# Engineering a Nanobody Against Ribonuclease H

The target is ribonuclease H from Bacteria candidate phyla.

Target sequence: MRYYLFTDGASRNNPGPAAAGVVLKNEDGQVVAEKRQLLGTMTNNEAEYRALLLGLLTAKEKVKKEDELTVLMDSELVVSQIKRTYKIKAPHLRELLQQVWEAQKNFPKISFQLIPRAKNARADALANQALDED

Starting nanobody, numbered sequentially along the chain: QVQLQESGGGLVQPGGSLRLSCAASGSISSLDAMGWYRQAPGKQREQVATILGRALALYADSVKGRFTISRDNAKNTVYLQMNSLKPEDTAVYYCNAQSFRGISPSEESWGQGTQVTVSS

Predicted starting complex, target first:
């Protein structure tokens, strides 16, 4: 079976109050899990990484090792860093990438894809809901 | 290794409709995504609509509600139904297909493009 994981991290003022939104969809496009979480104060890039980590934890509850998982994000920098097409200079982002590398080992059939921000609307809405409810 | 052939472009008045087709051939057993991009003169190529796997469709905000992407797996063909066309939709439309490679960059294939012109 194939699952689609949408993640979005938002930071107001960059750095500023940040939150994560994650949506897991099955092959038919049905939402099978979603979460939102306040992250504290951080940059947009940090928030994107932490949203991805929340998403991978969420996906672990539903996605088995034989299943395919496609991760969809609107951060070109984070996707490029995961795919090793862009070097990381910031030590704290390097640490977050290492955590992603460990987490992705739970998903032997994982892939990462960049999508336009407009195509990530539900995850973005979840992140903003968390910020608005604080 | 995957070859893409677009068709269905043309000249149409504002408010009109067109249906684009993109037929895939070659090593098509691993196509994880197919979709449409467009490029207007002097602008960067932008994503219009993508179908992931069997049926998950994603649209740019500018076309949502007006365009519909679909896939005929038996014919290895993706379609873009474009309704309520506007002058702003004028562009060369490119078919794109991707095979996902884990944490490696995807393998992409592009069609030659088909012109869509929306003009009075």
């Amino acid at each position: 079976m194939r699952y689609y994981l949408f993640t979005d991290g938002a930071s107001r003022n960059n750095p500023g109050p940040a939150a994560a939104g994650v949506v897991l969809k099955n092959e038919d496009g049905q939402v099978v899990a979603e979460k939102r979480q306040l992250l504290g104060t951080m940059t947009n890039n940090e928030a994107e990484y932490r949203a991805l980590l929340l998403g991978l934890l969420t996906a672990k509850e539903k996605v088995k090792k034989e299943d395919e998982l496609t991760v969809l994000m609107d951060s070109e920098l984070v996707v490029s860093q995961i795919k090793r097409t862009y070097k990381i200079k910031a030590p704290h982002l390097r640490e977050l990438l290492q955590q992603v590398w460990e987490a992705q080992k739970n998903f032997p059939k994982i892939s990462f894809q960049l999508i336009p921000r407009a195509k990530n609307a539900r995850a973005d809405a979840l992140a903003n809901q968390a910020l608005d409810e604080d | 290794q995957v070859q893409l052939q677009e068709s269905g472009g043309g000249l149409v008045q504002p408010g009109g409709s067109l249906r684009l087709s993109c037929a895939a051939s070659g090593s098509i057993s691993s196509l994880d995504a197919m979709g449409w991009y467009r490029q207007a003169p002097g602008k960067q190529r932008e994503q219009v609509a993508t179908i992931l796997g069997r049926a998950l469709a994603l649209y740019a905000d500018s076309v949502k509600g007006r365009f519909t992407i679909s896939r005929d797996n038996a014919k290895n063909t993706v379609y873009l139904q474009m309704n309520s066309l506007k002058p702003e939709d004028t562009a060369v439309y490119y078919c794109n297909a991707q095979s996902f490679r884990g944490i490696s960059p995807s393998e992409e294939s592009w069609g030659q493009g088909t012109q869509v012109t929306v003009s009075s």

All structures and binding effects described here are computational predictions, not experimental measurements.

## Trial 1: L52F and F100L

With L52F and F100L, predicted affinity is lower than for the starting design, which remains the incumbent. Binder Leu52 rests against target Tyr4 and Leu72 and makes a backbone hydrogen bond to Tyr4, while binder Phe100 covers target Thr70, Ser111 and Gln113. The variant has no reliably modelled binding position. Both side chains stay hydrophobic, so shape may matter at one or both sites.

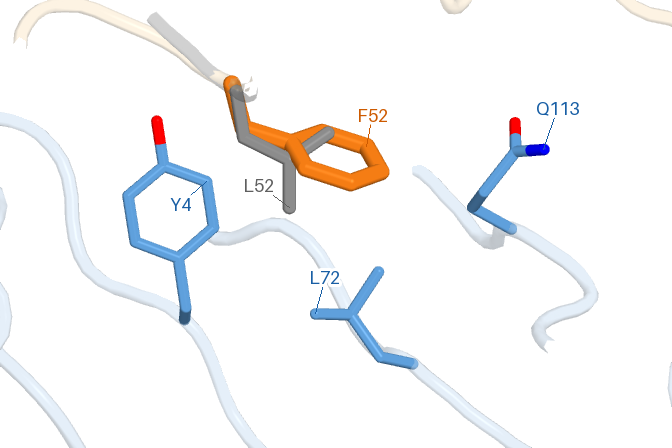
L52F near target Tyr4, Leu72 and Gln113, with the old side chain in gray, the new one in orange and target residues in blue. Only one of the repeated predictions is pictured each time, with dashes for its possible hydrogen bonds; the description keeps to bonds found in a majority of the models.

## Trial 2: L56M, I103W and P105D

The combination of L56M, I103W and P105D is computed to be unfavorable. In the incumbent, Leu56 lies against target Tyr4 and Phe6, Ile103 meets target Phe112, and Pro105 grazes target Lys83 and Thr85. The variant cannot be placed with confidence. Tryptophan's bulk or the loss of proline's rigidity could disturb CDR3, the nanobody's third binding loop.

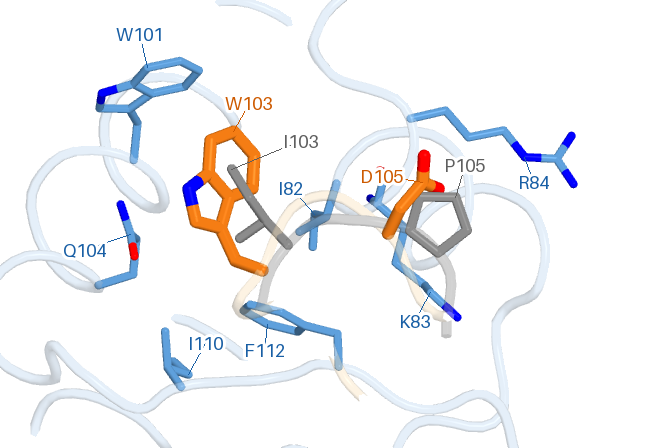
I103W and P105D near target Lys83, Arg84, Trp101 and Phe112.

## Trial 3: S104N and S106F

The variant carrying S104N and S106F scores below the incumbent. Binder Ser104 only brushes target Lys83, but binder Ser106 hydrogen-bonds to target Gln113. A phenylalanine side chain cannot make that bond, a plausible cost, although the new complex is too uncertain to confirm it.

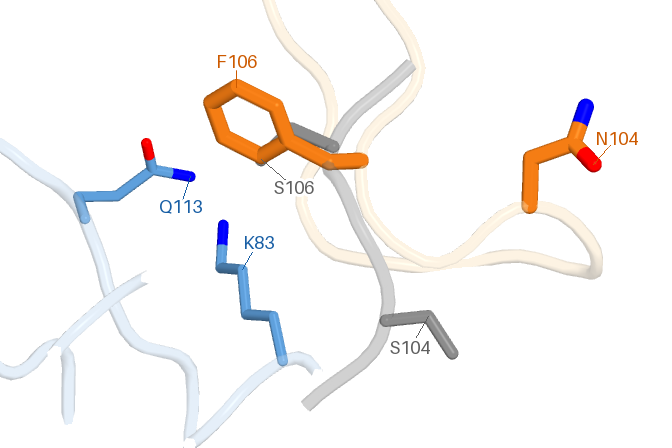
S106F and S104N, overlaid on the incumbent's pose, beside target Lys83 and Gln113.

## Trial 4: R54N and L58I

Together, R54N and L58I are predicted to be harmful. Binder Arg54 forms salt bridges with target Glu27 and Asp28, and binder Leu58 contacts target Lys119, with a backbone hydrogen bond as well. No dependable pose emerges afterward. Neutral asparagine gives up the charge pairing, and isoleucine's branching near the backbone may also fit less well.

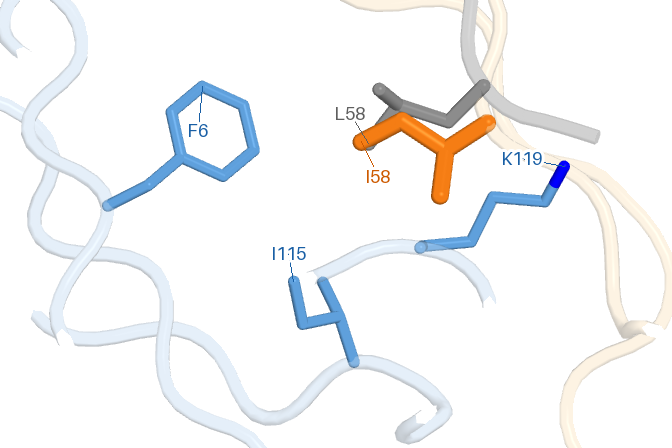
L58I beside target Phe6, Ile115 and Lys119.

## Trial 5: L52D, R54W and Y59F

After L52D, R54W and Y59F, predicted affinity is lower. The binder loses the positive charge facing target Glu27 and Asp28 and puts a carboxylate where leucine met target Tyr4 and Leu72. Either change could explain why its placement becomes uncertain. Binder Tyr59 has only a marginal contact with target Lys119 to lose.

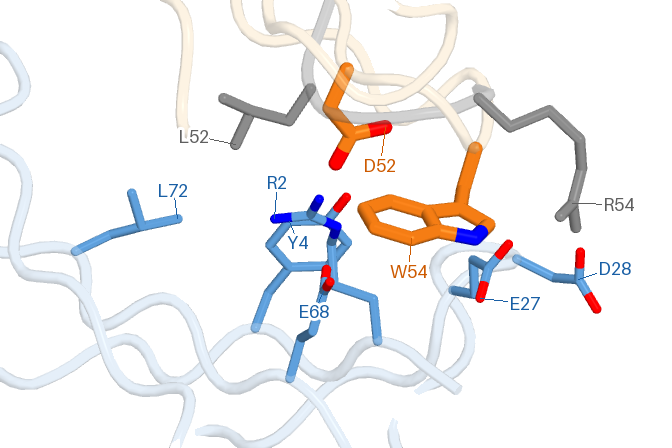
R54W and L52D, superimposed on the incumbent's pose, near target Tyr4, Glu27, Asp28 and Leu72.

## Trial 6: G102R, I103F and S104A

The set G102R, I103F and S104A scores about level with the incumbent and is not kept. Binder Arg102 leans on target Ile110, which glycine hardly reached, and Phe103 meets target Arg84 where isoleucine met Phe112. Binder Ala104 gains a backbone hydrogen bond to target Lys83, and Pro105 settles against target Thr85. New contacts alone evidently do not guarantee higher predicted affinity.

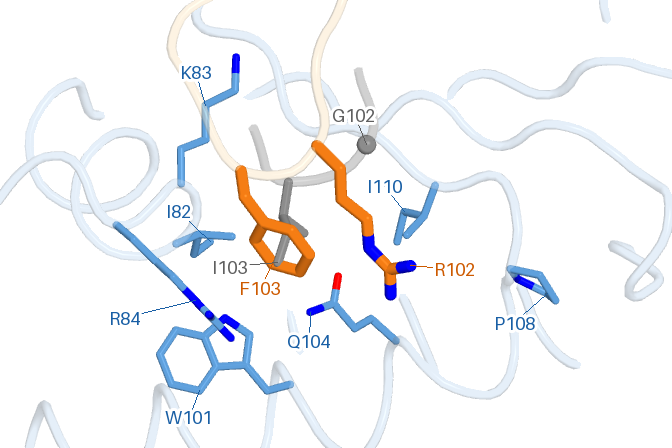
I103F and G102R among target Lys83, Arg84, Pro108 and Ile110.

## Trial 7: L52W and P105Q

The pair L52W and P105Q is computed to be unfavorable. No convincing complex is found. Tryptophan may be too large for the place binder Leu52 occupies against target Tyr4 and Leu72, while glutamine may loosen the binder loop near target Lys83 and Thr85.

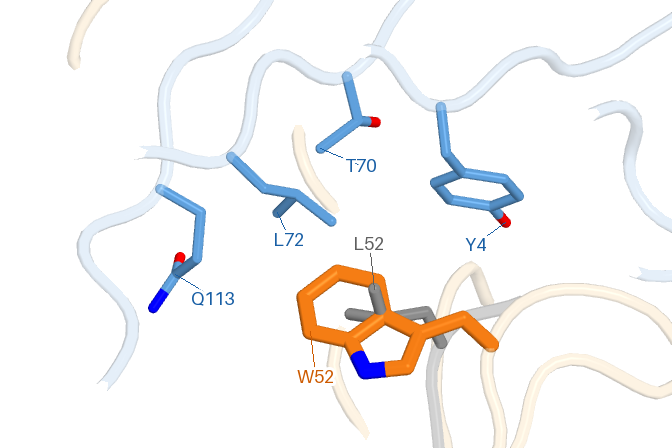
L52W beside target Tyr4, Thr70, Leu72 and Gln113.

## Trial 8: L52R and G102R

With L52R and G102R, the design scores below the incumbent. Its contacts cannot be assigned reliably. Because G102R is tolerated in trial 6, suspicion falls on binder position 52, where a long, charged side chain replaces leucine against target Tyr4 and Leu72.

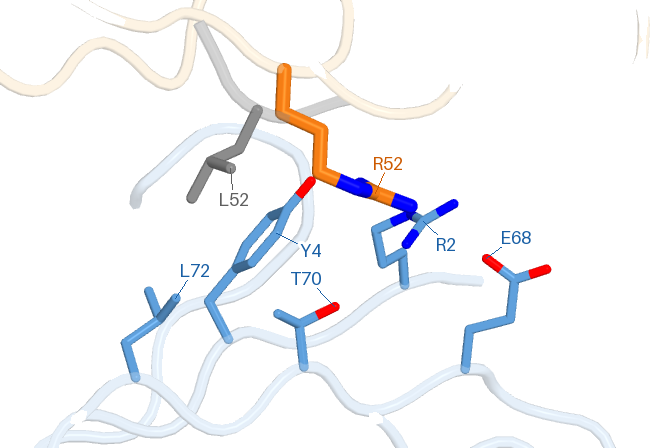
L52R, laid over the incumbent's pose, near target Arg2, Tyr4, Glu68 and Leu72.

## Trial 9: G102R and S106N

With G102R and S106N, predicted affinity is higher, and this variant becomes the incumbent. Binder Asn106 keeps serine's hydrogen bond to target Gln113 and adds one to Lys83, probably because the longer amide can reach both. Binder Arg102 only skims the target. Nearby, binder Ile103 shifts from target Phe112 to Arg84, and Pro105 comes to rest on target Thr85. The added bond is an attractive explanation, but neither replacement is tested alone.

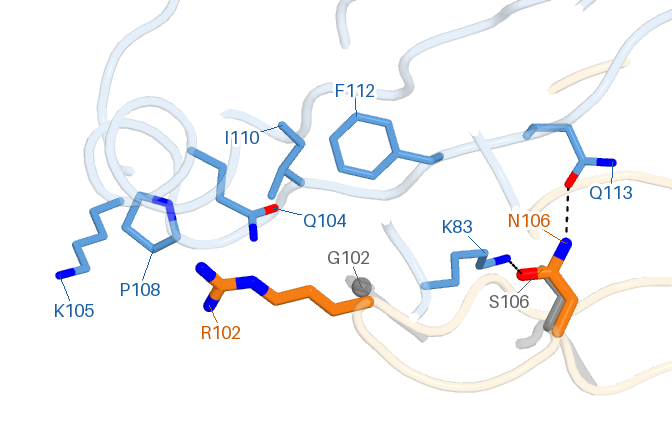
G102R and S106N near target Lys83, Gln104, Pro108, Ile110 and Gln113.

## Trial 10: Y59Q and N106H

The replacements Y59Q and N106H are predicted to be very harmful. The variant has no trustworthy pose. Histidine's ring may not reproduce the hydrogen bonds from binder Asn106 to target Lys83 and Gln113. Binder Tyr59 scarcely reaches target Lys119, though it could support the nanobody's own structure.

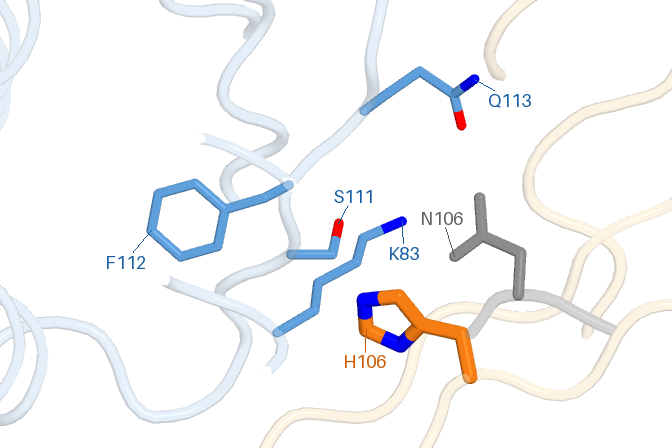
N106H beside target Lys83, Ser111, Phe112 and Gln113.

## Trial 11: D32E and F100I

The design with D32E and F100I scores far below the incumbent. Binder Asp32 forms a salt bridge with target Arg2 while lying close to the negatively charged Glu68, so a longer acid may upset that balance. Isoleucine lacks the flat ring that binder Phe100 spreads over target Thr70, Ser111 and Gln113. Both replacements preserve chemical class, yet the model no longer places the binder securely.

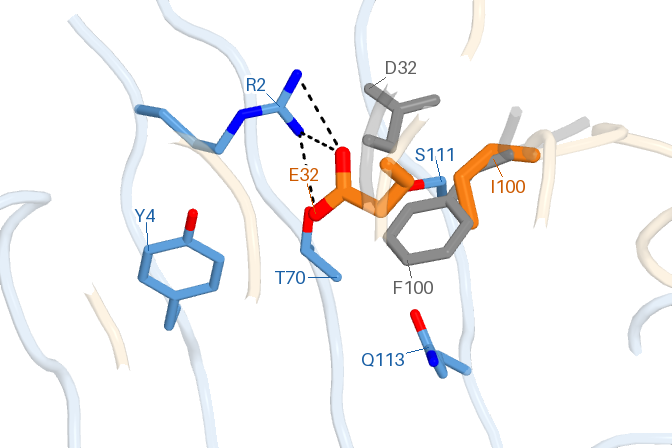
F100I and D32E near target Arg2, Thr70, Ser111 and Gln113.

## Trial 12: L56I and I103F

The pair L56I and I103F is computed to be favorable, and both replacements are carried forward. Binder Ile56 stays on target Tyr4 but exchanges Phe6 for Lys25 and Gly29. Binder Phe103 contacts target Arg84, as isoleucine did. Elsewhere, binder Ala55 meets target Asp28, and binder Lys64 and Arg102 hydrogen-bond to the backbones of target Ala118 and Pro108, respectively. The gain may reflect an adjustment across the whole interface.

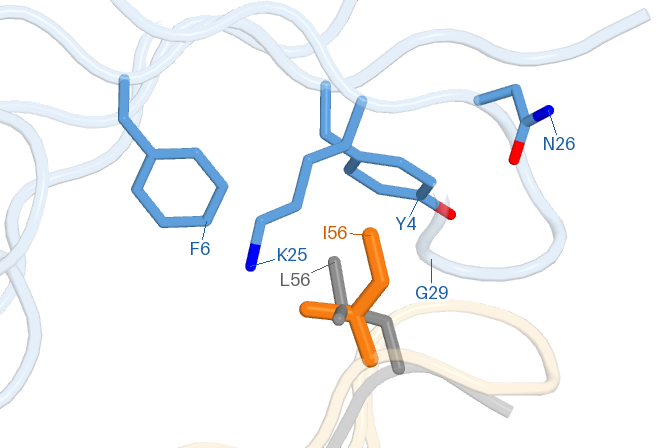
L56I among target Tyr4, Phe6, Lys25 and Gly29.

## Trial 13: A57T, S104A and N106S

Following A57T, S104A and N106S, predicted affinity is much lower. The binding position becomes uncertain. Binder Ala57 has no consistent target contact, and alanine at 104 can still make the backbone bond to target Lys83, as in trial 6. The likeliest cost is therefore the loss of binder Asn106, which links target Lys83 and Gln113, although an indirect effect of Thr57 is possible.

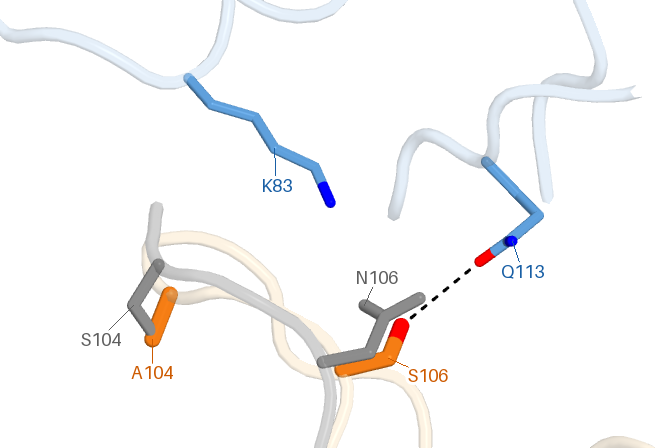
N106S and S104A beside target Lys83 and Gln113.

## Trial 14: L52I, R101I and S104A

Together, L52I, R101I and S104A are predicted to be harmless but no better, so the incumbent stands. Binder Ile52 keeps contact with target Tyr4 and loses Leu72. Binder positions 101 and 104 retain their bonds to target Lys83, which use the backbone and so can survive a change of side chain. Around target Lys119, hydrogen bonds from binder Gln47 and Thr50 give way to a backbone bond from Tyr59 and a salt bridge from Asp61, perhaps an even exchange.

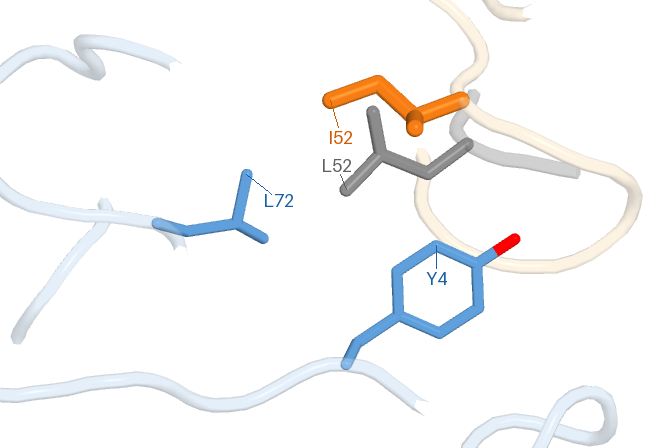
L52I beside target Tyr4 and Leu72.

## Trial 15: A55G, I56M and Y59L

The combination of A55G, I56M and Y59L is computed to be strongly unfavorable. In the incumbent, Ala55 touches target Asp28, Ile56 fits against target Tyr4, Lys25 and Gly29, and Tyr59 is peripheral. The variant yields no credible complex. Glycine and methionine both add flexibility, which may unsettle the binder's CDR2 loop, but a cost from losing Tyr59 cannot be excluded.

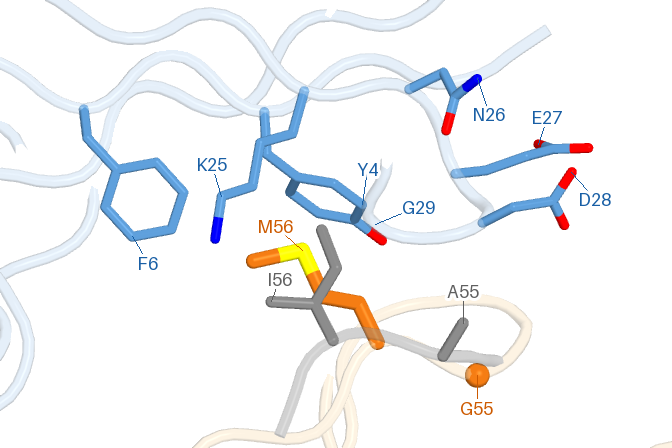
I56M and A55G near target Tyr4, Lys25, Asp28 and Gly29.

## Trial 16: L52I, I56V and Q98K

The variant with L52I, I56V and Q98K scores far above the incumbent and takes its place. Binder Val56 now lies against target Tyr4 and Leu72, the pair previously covered by Leu52. The backbones of binder Ile52, Arg54 and Ala55 all gain hydrogen bonds to target Tyr4, and binder Asp32 gains close contact with target Arg2. Binder Gln47 and Thr50 lose their bonds to target Lys119.

The smaller valine may let CDR2 close around the tyrosine. No replacement is isolated, however: L52I also appears in the neutral trial 14, and any effect of binder Lys98, which has no steady partner on the target, is unexplained by contacts.

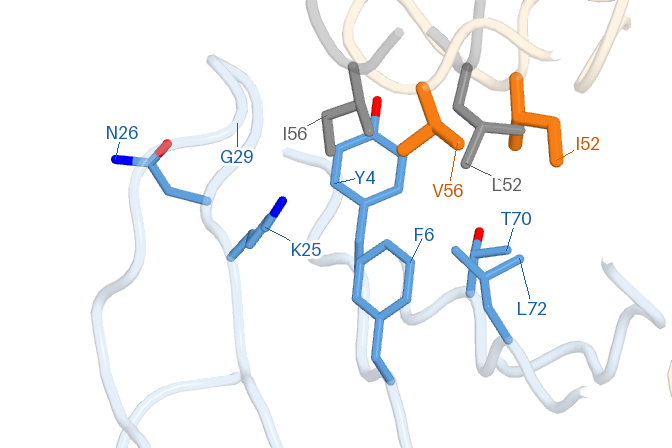
I56V and L52I among target Tyr4, Phe6, Lys25 and Leu72.

## Trial 17: R101T and F103W

With R101T and F103W, predicted affinity is far lower. In the current incumbent, Phe103 sits against target Trp101 and Gln104, while Arg101 makes only glancing contact with target Lys83. The new pose is unreliable. Since binder Arg101 is replaceable in trial 14 and Trp103 also appears in the unfavorable trial 2, excess bulk at 103 is the more likely cause.

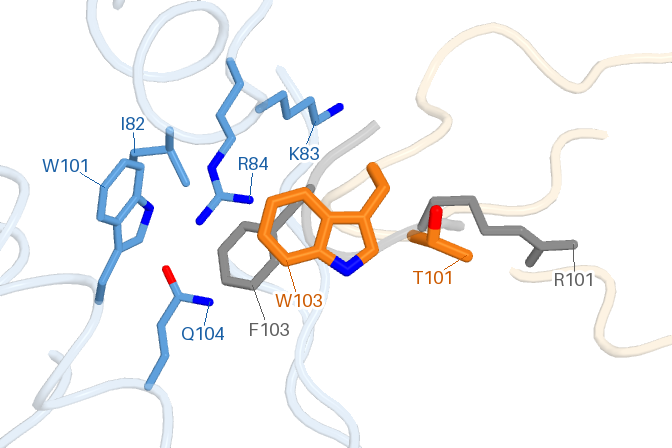
F103W and R101T near target Lys83, Arg84, Trp101 and Gln104.

## Trial 18: D32Y and R102T

The replacements D32Y and R102T are predicted to be severely harmful. Tyrosine removes the charge that pairs binder Asp32 with target Arg2. Threonine is probably too short to imitate binder Arg102, which lies along target Pro108 and Ile110 and hydrogen-bonds to Gln104 and the Pro108 backbone. The variant cannot be positioned confidently, and either loss could be responsible.

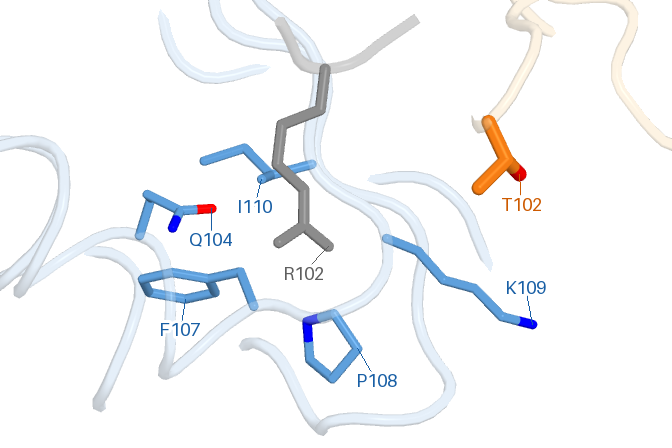
R102T, overlaid on the incumbent's pose, near target Gln104, Pro108 and Ile110.

## The final design

The best design is the incumbent from trial 16, which differs from the start by L52I, L56V, Q98K, G102R, I103F and S106N. Its predicted affinity is much higher than that of the starting nanobody, and its interface is modelled with moderate confidence.

Final sequence: QVQLQESGGGLVQPGGSLRLSCAASGSISSLDAMGWYRQAPGKQREQVATIIGRAVALYADSVKGRFTISRDNAKNTVYLQMNSLKPEDTAVYYCNAKSFRRFSPNEESWGQGTQVTVSS

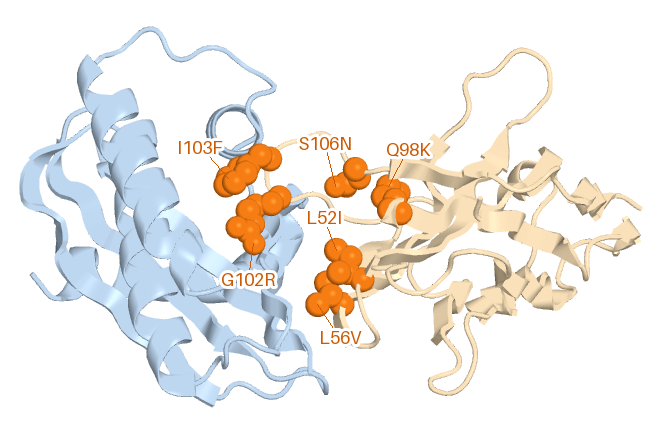
The final complex, with the target in pale blue, the binder in pale orange and side chains that differ from the start as orange spheres.

## What this target wants from a binder

The predictions favor a CDR2 that surrounds target Tyr4 with backbone hydrogen bonds from binder positions 52, 54 and 55, with compact, branched hydrophobic residues at 52 and 56. Binder Leu58 adds contact with target Ile115 and Lys119. Complementary charges lie alongside: binder Arg54 faces target Glu27 and Asp28, and binder Asp32 faces target Arg2.

In CDR3, they favor phenylalanine at 100, over target Thr70, Ser111 and Gln113, and at 103, against target Trp101 and Gln104. A long arginine at binder position 102 reaches target Gln104, Pro108 and Ile110, and a small amide at 106 links target Lys83 and Gln113. Binder position 104 bonds through its backbone and accepts serine or alanine, while Pro105 rests on target Thr85.

The predictions disfavor variants with aromatic or charged residues at binder position 52, methionine at 56, tryptophan at 103 or rings at 106, as well as those that give up Asp32, Arg54, Tyr59, Phe100, Arg102 or Pro105. Because every trial combines replacements, these preferences are inferences from groups of changes.